Researcher: The target is the ChlI/MoxR AAA lid domain-containing protein from Acidobacteriota, and the starting binder is a nanobody. What are the sequences, and how does the binder sit?

Modeller: Residue numbers count straight along each chain, not by an antibody scheme.

Target: MQQGFEARDIDSMGLTTLPPDLLAQAQAEVKSVKVEPALFQYIVQIARRTRDWPSLSLGASPRAAISLMVIVRAMAAMDARDYIIPDDVKTAALPVLRHRVVLKPEADLEGLTSDLIISDILKAVEVPK

Starting binder: DVQLVESGGGLVQPGGSLRLSCAASGDTSDIKYEGWYRQAPGKQRELVATIILGEITEYADSVKGRFTISRDNAKNTVYLQMNSLRPEDTAVYYCNAYYLNIGGIPYDYWGQGTLVTVSS

Modelled complex:
Amino acid sequence: MQQGFEARDIDSMGLTTLPPDLLAQAQAEVKSVKVEPALFQYIVQIARRTRDWPSLSLGASPRAAISLMVIVRAMAAMDARDYIIPDDVKTAALPVLRHRVVLKPEADLEGLTSDLIISDILKAVEVPK
Amino acid sequence: DVQLVESGGGLVQPGGSLRLSCAASGDTSDIKYEGWYRQAPGKQRELVATIILGEITEYADSVKGRFTISRDNAKNTVYLQMNSLRPEDTAVYYCNAYYLNIGGIPYDYWGQGTLVTVSS
């Protein structure tokens, strides 16, 4: 893990090419990031709650959980961790989900936004310890 | 390369049962999402059931309590147990497996489909 991918390493390599070994090492490091079973459940539950939330006419598909998983592993690796934490999920949930939900017309007219609704969902889903 | 082969479809009376199988071959190590979809004539394909990471299951409301998705890791096979079948369950059933790489490129694998007919 000590040869892991870091943003500074990418920037410092110059502008001509990225060495193939560095890219492969970065991908392997992200793939090796551990996700505890309880955090998998948390990710799935967040996506599930978008599908039964009162203010949404369309929720995120179950595949959104996979998108969240990929992004939180990358976030942990960029933070030099080989495990994810609940804050990674909370941080990734907004950008991942905001484009995968559709508000009901009345919620839209009341001034609600995807971000506000997703934030409420995050408050409603129990965070694992 | 991943290949999915469905089996177990057929003709059944209302109230009957069928078990669909989806055998996977090839490099399946990165697949984290597997599911069953169905498409009735003249309708859009719809999600029936999913199993995520071999453990976390989800079902369409129309099949909850009647259908069960499960996985046999040793056989690399996903099952859909369909009980209390109704005429509206008549459709071609498709197995699906899904992988999203770190660059955001989706790899979406589908079987050929197996026909289930529930006739009164």

The structures and the binding outcomes here all come from computation; none has been measured. In the starting model, the binder lies mostly against target helices. Its Tyr33, in CDR1, and Tyr98, in CDR3, pack on target Arg63 and Ile66. Its CDR2 covers target Phe40 and Val44, with Glu58 in salt bridges to target Arg48 and Arg51. Further along CDR3, Leu100 meets target Ser67 and Val70, Ile102 meets target Gln27 and Val30, and Asp108 pairs with target Arg63.

Researcher: The first step makes two CDR1 edits, K32D and Y33E. Are they predicted to bind better or worse than the start?

Modeller: Lys32 only grazes target Ile66, while Tyr33 packs on target Pro62, Arg63 and Ile66. The prediction is better binding, so both edits are carried forward. Asp32 now forms a salt bridge with target Lys31, and Glu33 forms one with target Arg63; both still touch Ile66. A likely reason is that two acids suit this basic patch, though the step can't divide the credit.

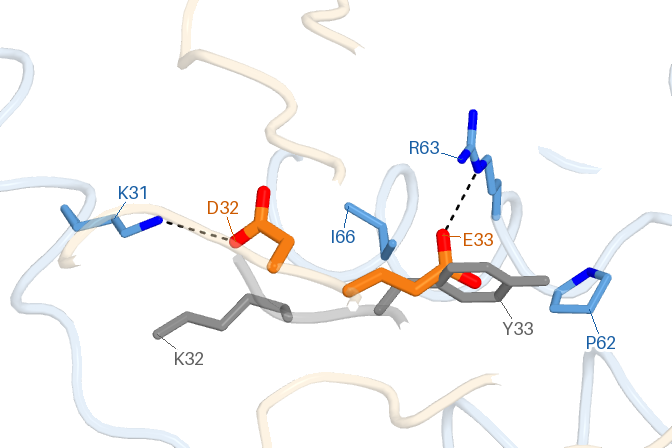
K32D and Y33E near target Lys31, Pro62, Arg63 and Ile66, with old side chains in gray, new ones in orange and target residues in blue. Dashes in these pictures mark polar contacts in a single prediction; the description keeps to bonds found in a majority of the models.

Researcher: Next come E55V in CDR2 and L100V in CDR3. Is this variant expected to be a poorer binder than the best design so far?

Modeller: Glu55 makes only slight contact with target Pro37 and Phe40. Leu100 packs on target Ile66, Ser67 and Val70. Yes, it is predicted to be a far poorer binder, and the edits are dropped. The model doesn't settle on a trustworthy placement, so there are no new contacts to read and no clear reason to give.

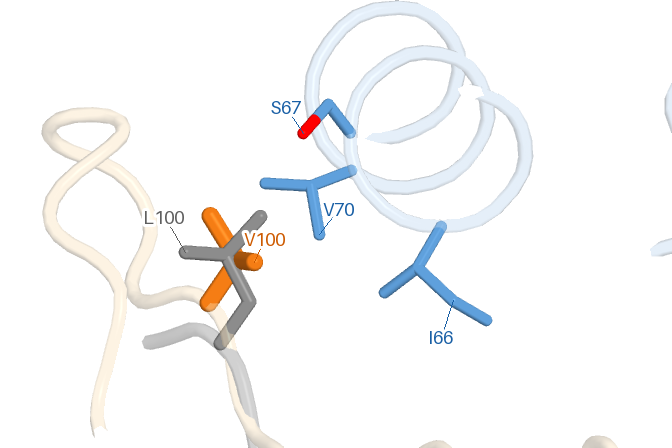
L100V, with target Ile66, Ser67 and Val70.

Researcher: What is the predicted effect of I31F, Y99D and L100V on recognition?

Modeller: Ile31 has no steady target contact, Tyr99 only brushes target Lys31, and Leu100 packs as before. Recognition is predicted to suffer, so the best design so far stands. Val100 keeps target Ile66 but loses Ser67 and Val70, while Phe31 and Asp99 find no steady partner. The binder's Asp32 also loses its salt bridge with Lys31. The shorter Val100 probably covers less greasy surface, but three edits moved together.

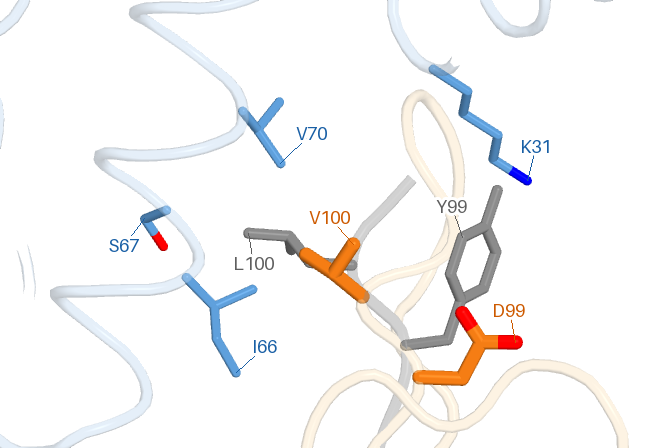
Y99D and L100V, with target Lys31, Ile66, Ser67 and Val70.

Researcher: I need something at least as good as the best design so far. Is T28I, G103L and Y107T predicted to clear that bar?

Modeller: None of the three old residues, Thr28 in CDR1 or Gly103 and Tyr107 in CDR3, has a steady target contact. The variant is predicted to clear the bar and surpass it, so all three edits are kept. Leu103 now packs on target Leu23, and the neighbouring Ile102 reaches Leu23 too. Added greasy contact may explain the gain; Ile28 and Thr107 still touch nothing steadily, so their share is unknown.

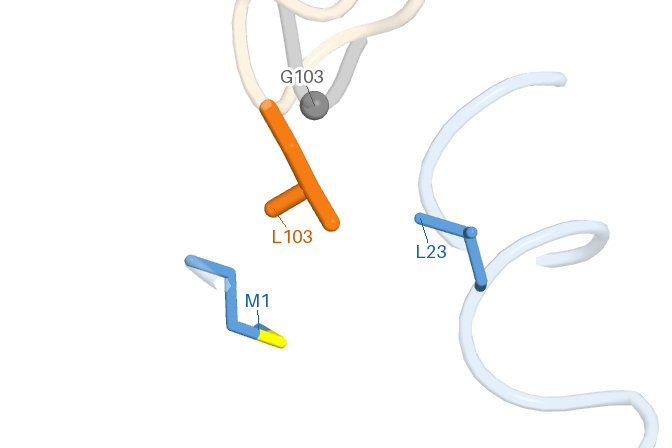
G103L, with target Met1 and Leu23.

Researcher: Now D30A, E58K and I102L. Better or worse, by prediction?

Modeller: Asp30 lightly touches target Lys31. Glu58 packs on target Arg48 and Pro62 and holds salt bridges to Arg48 and Arg51. Ile102 packs on target Leu23, Ala26, Gln27 and Val30, and its backbone hydrogen-bonds to Gln27. The variant is predicted to bind worse and is set aside. Lys58 has no steady contact, and Leu102 loses Leu23 and the backbone bond. Putting a positive charge opposite two arginines is a plausible cause, though not an isolated one.

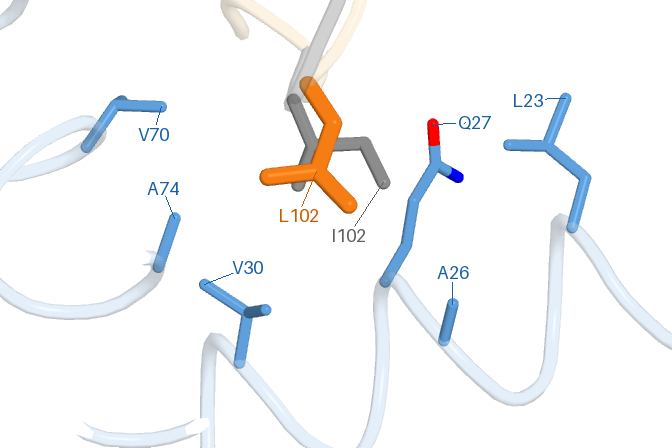
I102L, with target Leu23, Ala26, Gln27, Val30, Val70 and Ala74.

Researcher: Is the N101G, I102V and L103Y variant expected to be a poorer binder than the best design so far?

Modeller: Asn101 lightly touches target Gln27 and Val70, Ile102 has the contacts just described, and Leu103 packs on Leu23. Yes, it is predicted to be far poorer, and nothing is kept. Tyr103 holds Leu23 and adds Gln27, but Val102 keeps only Gln27 and Val30, and Leu100 loses Val70. The smaller Val102 may fill the site less well; the edits can't be separated.

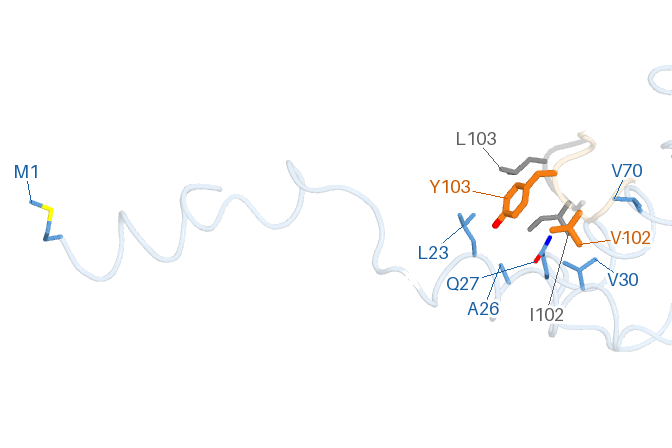
I102V and L103Y, with target Met1, Leu23, Ala26, Gln27, Val30 and Val70.

Researcher: Help me understand the predicted effect of I56V, Y98N and L103F on recognition.

Modeller: Ile56 in CDR2 packs on target Phe40 and Val44, Tyr98 on Arg63 and Ile66, and Leu103 on Leu23. Recognition is predicted to suffer badly, so the edits are not adopted. No reliable placement emerges, so the new contacts are unknown. Losing the aromatic ring at 98 is one possible cause among three edits.

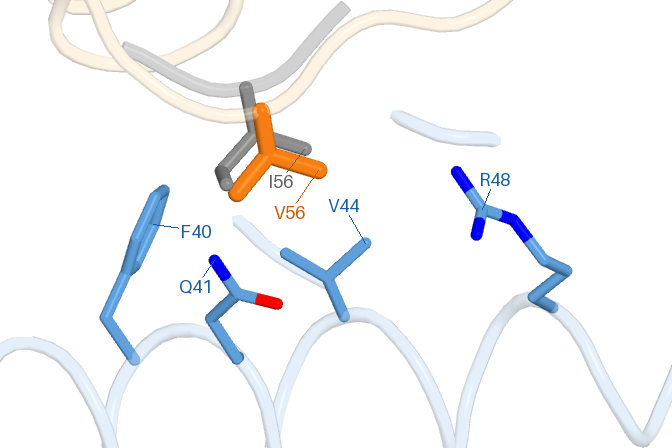
I56V, with target Phe40, Gln41, Val44 and Arg48.

Researcher: Is L53G, I56N and N101T predicted to be at least as good as the best design so far?

Modeller: Leu53 packs on target Phe40 and Met69, Ile56 on Phe40 and Val44, and Asn101 touches Gln27 and Val70 lightly. The variant is predicted to match the best design so far, without passing it, so that design stays. Gly53 barely meets Phe40, but Asn56 keeps its packing and adds a hydrogen bond to target Gln41. Thr101 behaves like Asn101. Gains and losses may simply offset.

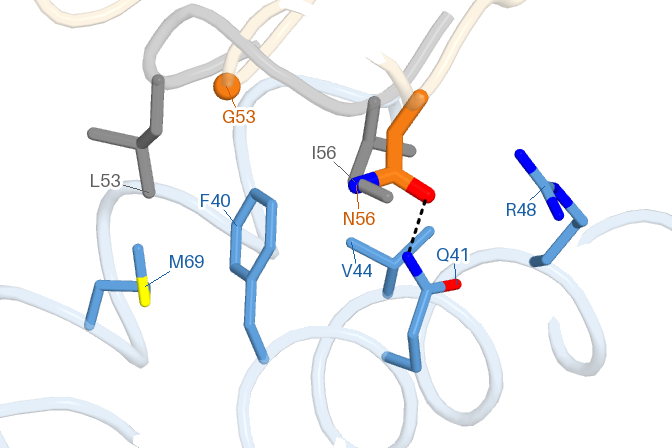
L53G and I56N, with target Phe40, Gln41, Val44, Arg48 and Met69.

Researcher: A single edit, G104L in CDR3. Is it predicted to bind better or worse?

Modeller: Gly104 has no steady target contact. Binding is predicted to improve, and G104L is carried forward. Leu104 packs on target Val70 and Ile71, although Ile102 loses its backbone hydrogen bond to Gln27. Here the edit stands alone, so the gain is its own, probably from burying a greasy side chain against greasy neighbours.

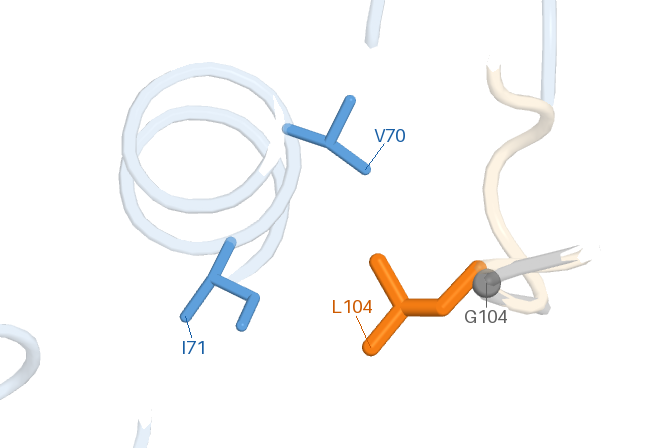
G104L, with target Val70 and Ile71.

Researcher: On that background, is Y99D with L100V expected to be a poorer binder?

Modeller: Tyr99 now hydrogen-bonds to target Gln27, and Leu100 packs on Ile66, Ser67 and Val70. Yes, the pair is predicted to bind less well, and it is dropped. Asp99 has no steady contact, and Val100 loses Ser67. The lost hydrogen bond and the trimmed side chain could both contribute.

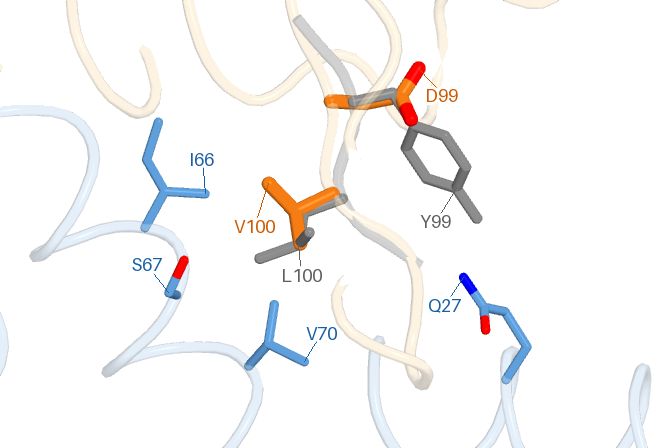
Y99D and L100V, with target Gln27, Ile66, Ser67 and Val70.

Researcher: And E55V with L100V on this background: what happens to predicted recognition?

Modeller: Glu55 now packs on target Phe40; Leu100 is as before. Recognition is predicted to suffer, so the best design so far is unchanged. Val55 has no steady contact, Val100 again misses Ser67, and the framework Leu47 loses target Pro62. Leu104 picks up Ser67, which doesn't appear to compensate.

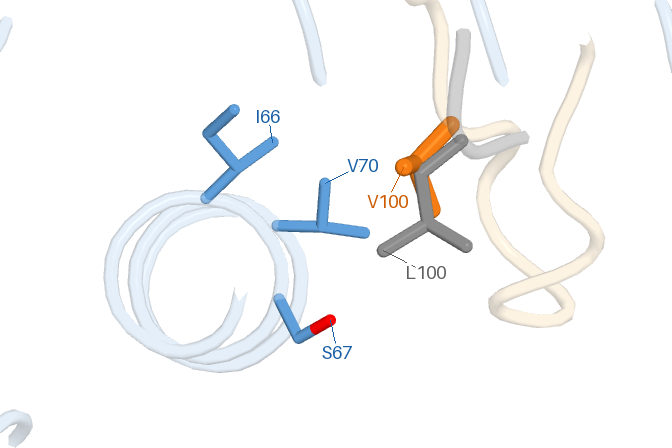
L100V, with target Ile66, Ser67 and Val70.

Researcher: Does S29T, Y99D and L100V meet the bar, by prediction?

Modeller: Ser29 in CDR1 has no steady target contact, Tyr99 bonds to Gln27, and Leu100 packs as described. The variant is predicted to fall short and is not kept. Thr29 remains without a steady contact, Asp99 loses Gln27, and Val100 loses Ser67. The lost contacts at 99 and 100 offer a likelier explanation than Thr29.

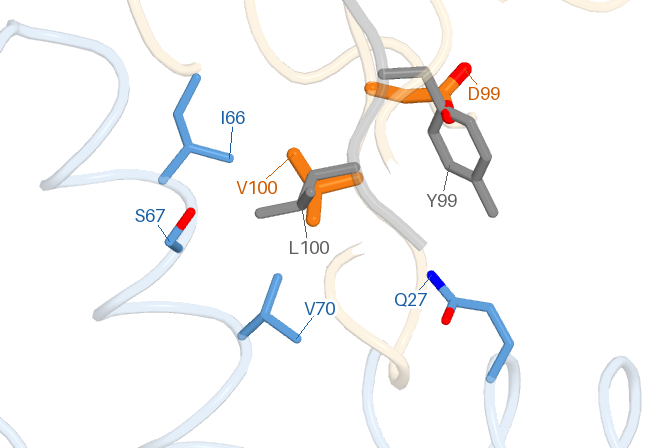
Y99D and L100V, with target Gln27, Ile66, Ser67 and Val70.

Researcher: Y98D alone: better or worse, as predicted?

Modeller: Tyr98 packs on target Arg63 and Ile66. The edit is predicted to bind far worse, and Tyr98 stays. The model gives no dependable placement for Asp98. Since nothing else changes, the drop belongs to this edit; a small charged residue probably can't replace the ring's packing, even near an arginine.

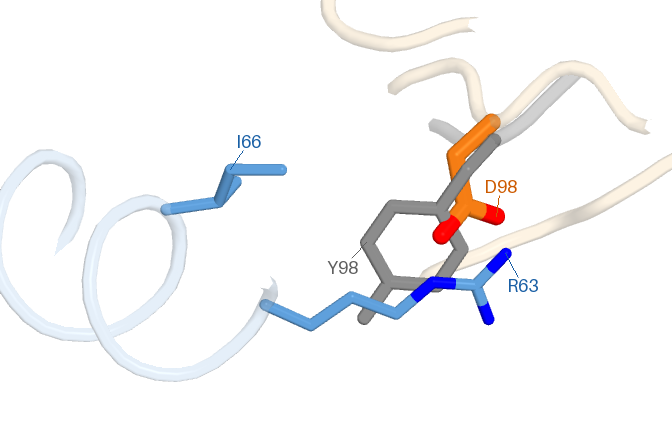
Y98D laid onto the earlier design's pose, with target Arg63 and Ile66.

Researcher: Is Y98K with N101D expected to be a poorer binder?

Modeller: Tyr98 has the same packing, and Asn101 lightly touches Gln27 and Val70. Yes, it is predicted to be poorer, so neither edit is kept. Lys98 has no steady contact, while Asp101 touches the same two residues as before. Lysine lacks the ring and shares Arg63's positive charge, a plausible reason for the loss.

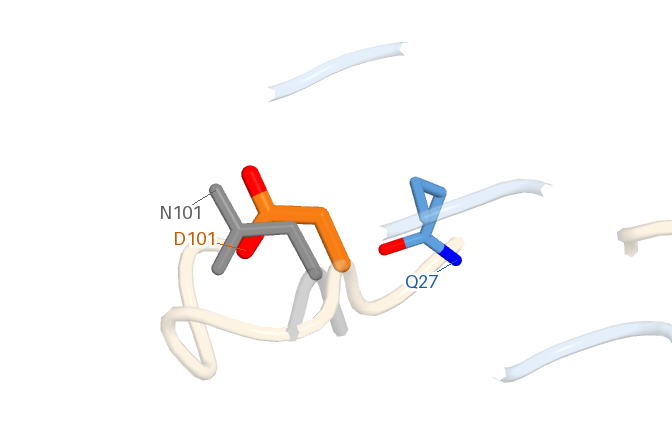
N101D, with target Gln27.

Researcher: What do D32M and N96W do to predicted recognition?

Modeller: Asp32 packs on target Ile66, and Asn96 in CDR3 hydrogen-bonds to target Arg63. Recognition is predicted to suffer, and both edits are dropped. Met32 packs on Phe40, Ile66 and Met69, but Trp96 has no steady contact and the whole binder sits differently. That shift blurs any residue-by-residue reason, though losing the polar link to Arg63 may matter.

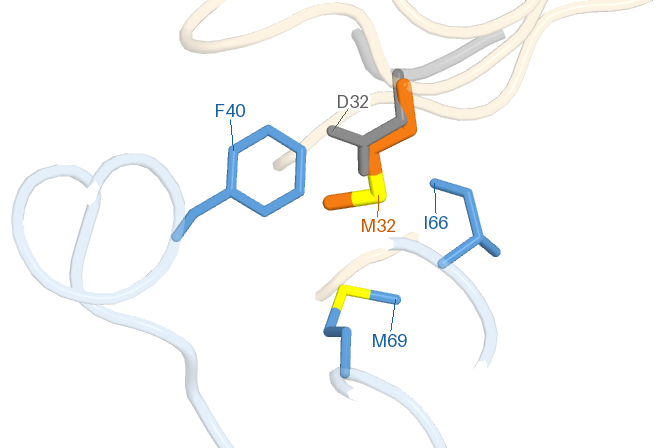
D32M, with the old binder laid onto the new pose and target Phe40, Ile66 and Met69.

Researcher: Would Y98K with L103F be predicted to hold level with the best design so far?

Modeller: Tyr98 packs on Arg63 and Ile66, and Leu103 on Leu23. It is predicted to fall short, so the design stays put. Lys98 again has no steady contact, while Phe103 packs on target Leu18 and Leu23. The added contact at 103 evidently doesn't rescue the pair; losing the ring at 98 is the likelier problem.

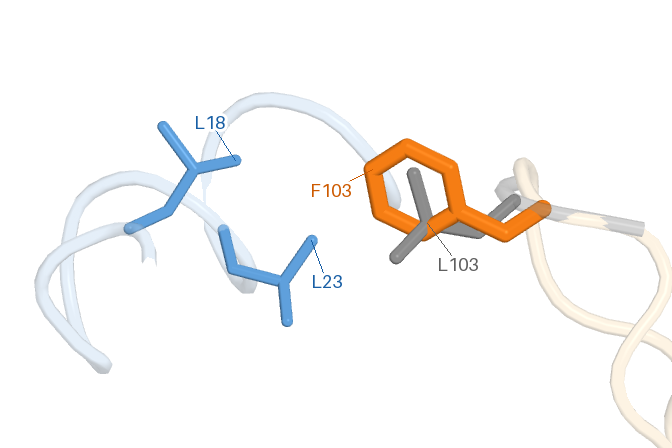
L103F, with target Leu18 and Leu23.

Researcher: E55V, L100V and P106A: better or worse, by prediction?

Modeller: Glu55 packs on Phe40, Leu100 on Ile66, Ser67 and Val70, and Pro106 in CDR3 has no steady target contact. The prediction is worse binding, and the edits are rejected. Val55 keeps Phe40 here, Val100 loses Ser67, and Ala106 stays without a contact. Ile102 regains its backbone bond to Gln27, so the contacts only partly explain the drop.

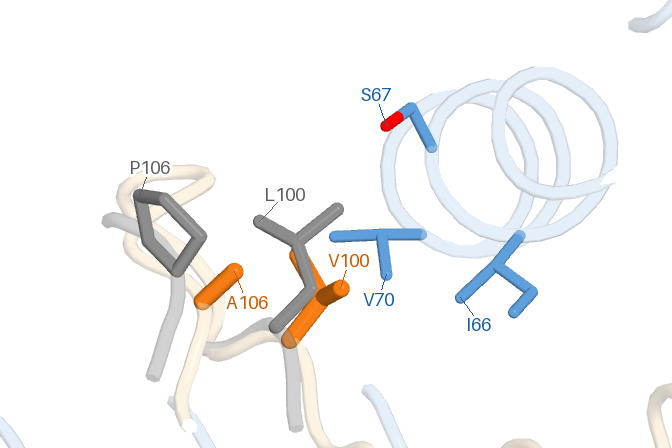
L100V and P106A, with target Ile66, Ser67 and Val70.

Researcher: Is E55V, Y99D and L100V expected to be a poorer binder?

Modeller: Glu55 packs on Phe40, Tyr99 bonds to Gln27, and Leu100 packs as before. Yes, it is predicted to be poorer, and the best design so far is kept. Val55 barely meets Phe40, Asp99 loses Gln27, and Val100 loses Ser67. Weaker contact at all three positions fits the result without ranking them.

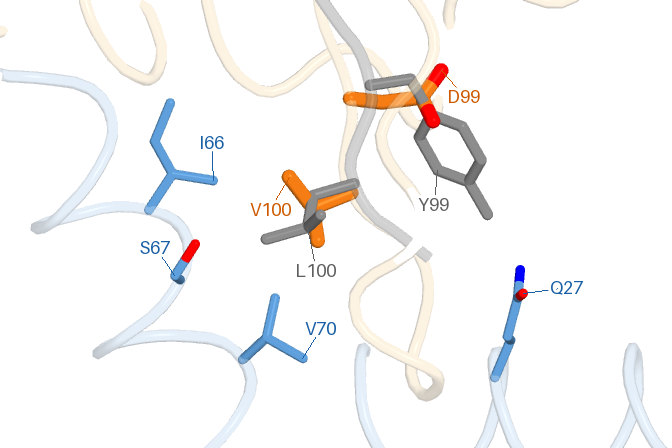
Y99D and L100V, with target Gln27, Ile66, Ser67 and Val70.

Researcher: Which design is best overall?

Modeller: The one reached with G104L, which also carries K32D, Y33E, T28I, G103L and Y107T. It is predicted to bind far better than the start, with moderate confidence in its interface.

Final binder: DVQLVESGGGLVQPGGSLRLSCAASGDISDIDEEGWYRQAPGKQRELVATIILGEITEYADSVKGRFTISRDNAKNTVYLQMNSLRPEDTAVYYCNAYYLNILLIPTDYWGQGTLVTVSS

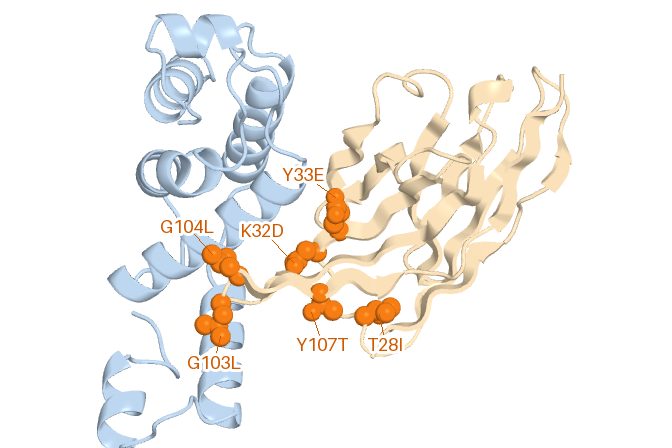
The whole final complex, with the target in pale blue, the binder in pale orange and the side chains that differ from the start as orange spheres.

Researcher: What does this target want from a binder?

Modeller: The predictions favor acids facing its basic residues: Glu33 and Asp108 toward Arg63, and Glu58 toward Arg48 and Arg51. Asp32 arrived alongside Glu33, so its own value is unproven. At 98 they favor an aromatic ring over Arg63 and Ile66: aspartate alone is costly, and asparagine and lysine fare badly in company.

Along CDR3, they favor greasy side chains: Leu100 on Ile66, Ser67 and Val70, Ile102 around Leu23 to Val30, Leu103 on Leu23, and Leu104 on Val70 and Ile71. Only Leu104's benefit is isolated. Every variant with valine at 100 is predicted to be worse, but always with other edits. Tyr99 and Asn96 look worth keeping for their hydrogen bonds, with the same caution.

CDR2 needs contact with Phe40 and Val44, yet it tolerates some change, since asparagine at 56 appears in a variant that holds level. Avoid a positive charge at 58 or 98, and be wary of trimming Leu100 or Ile102.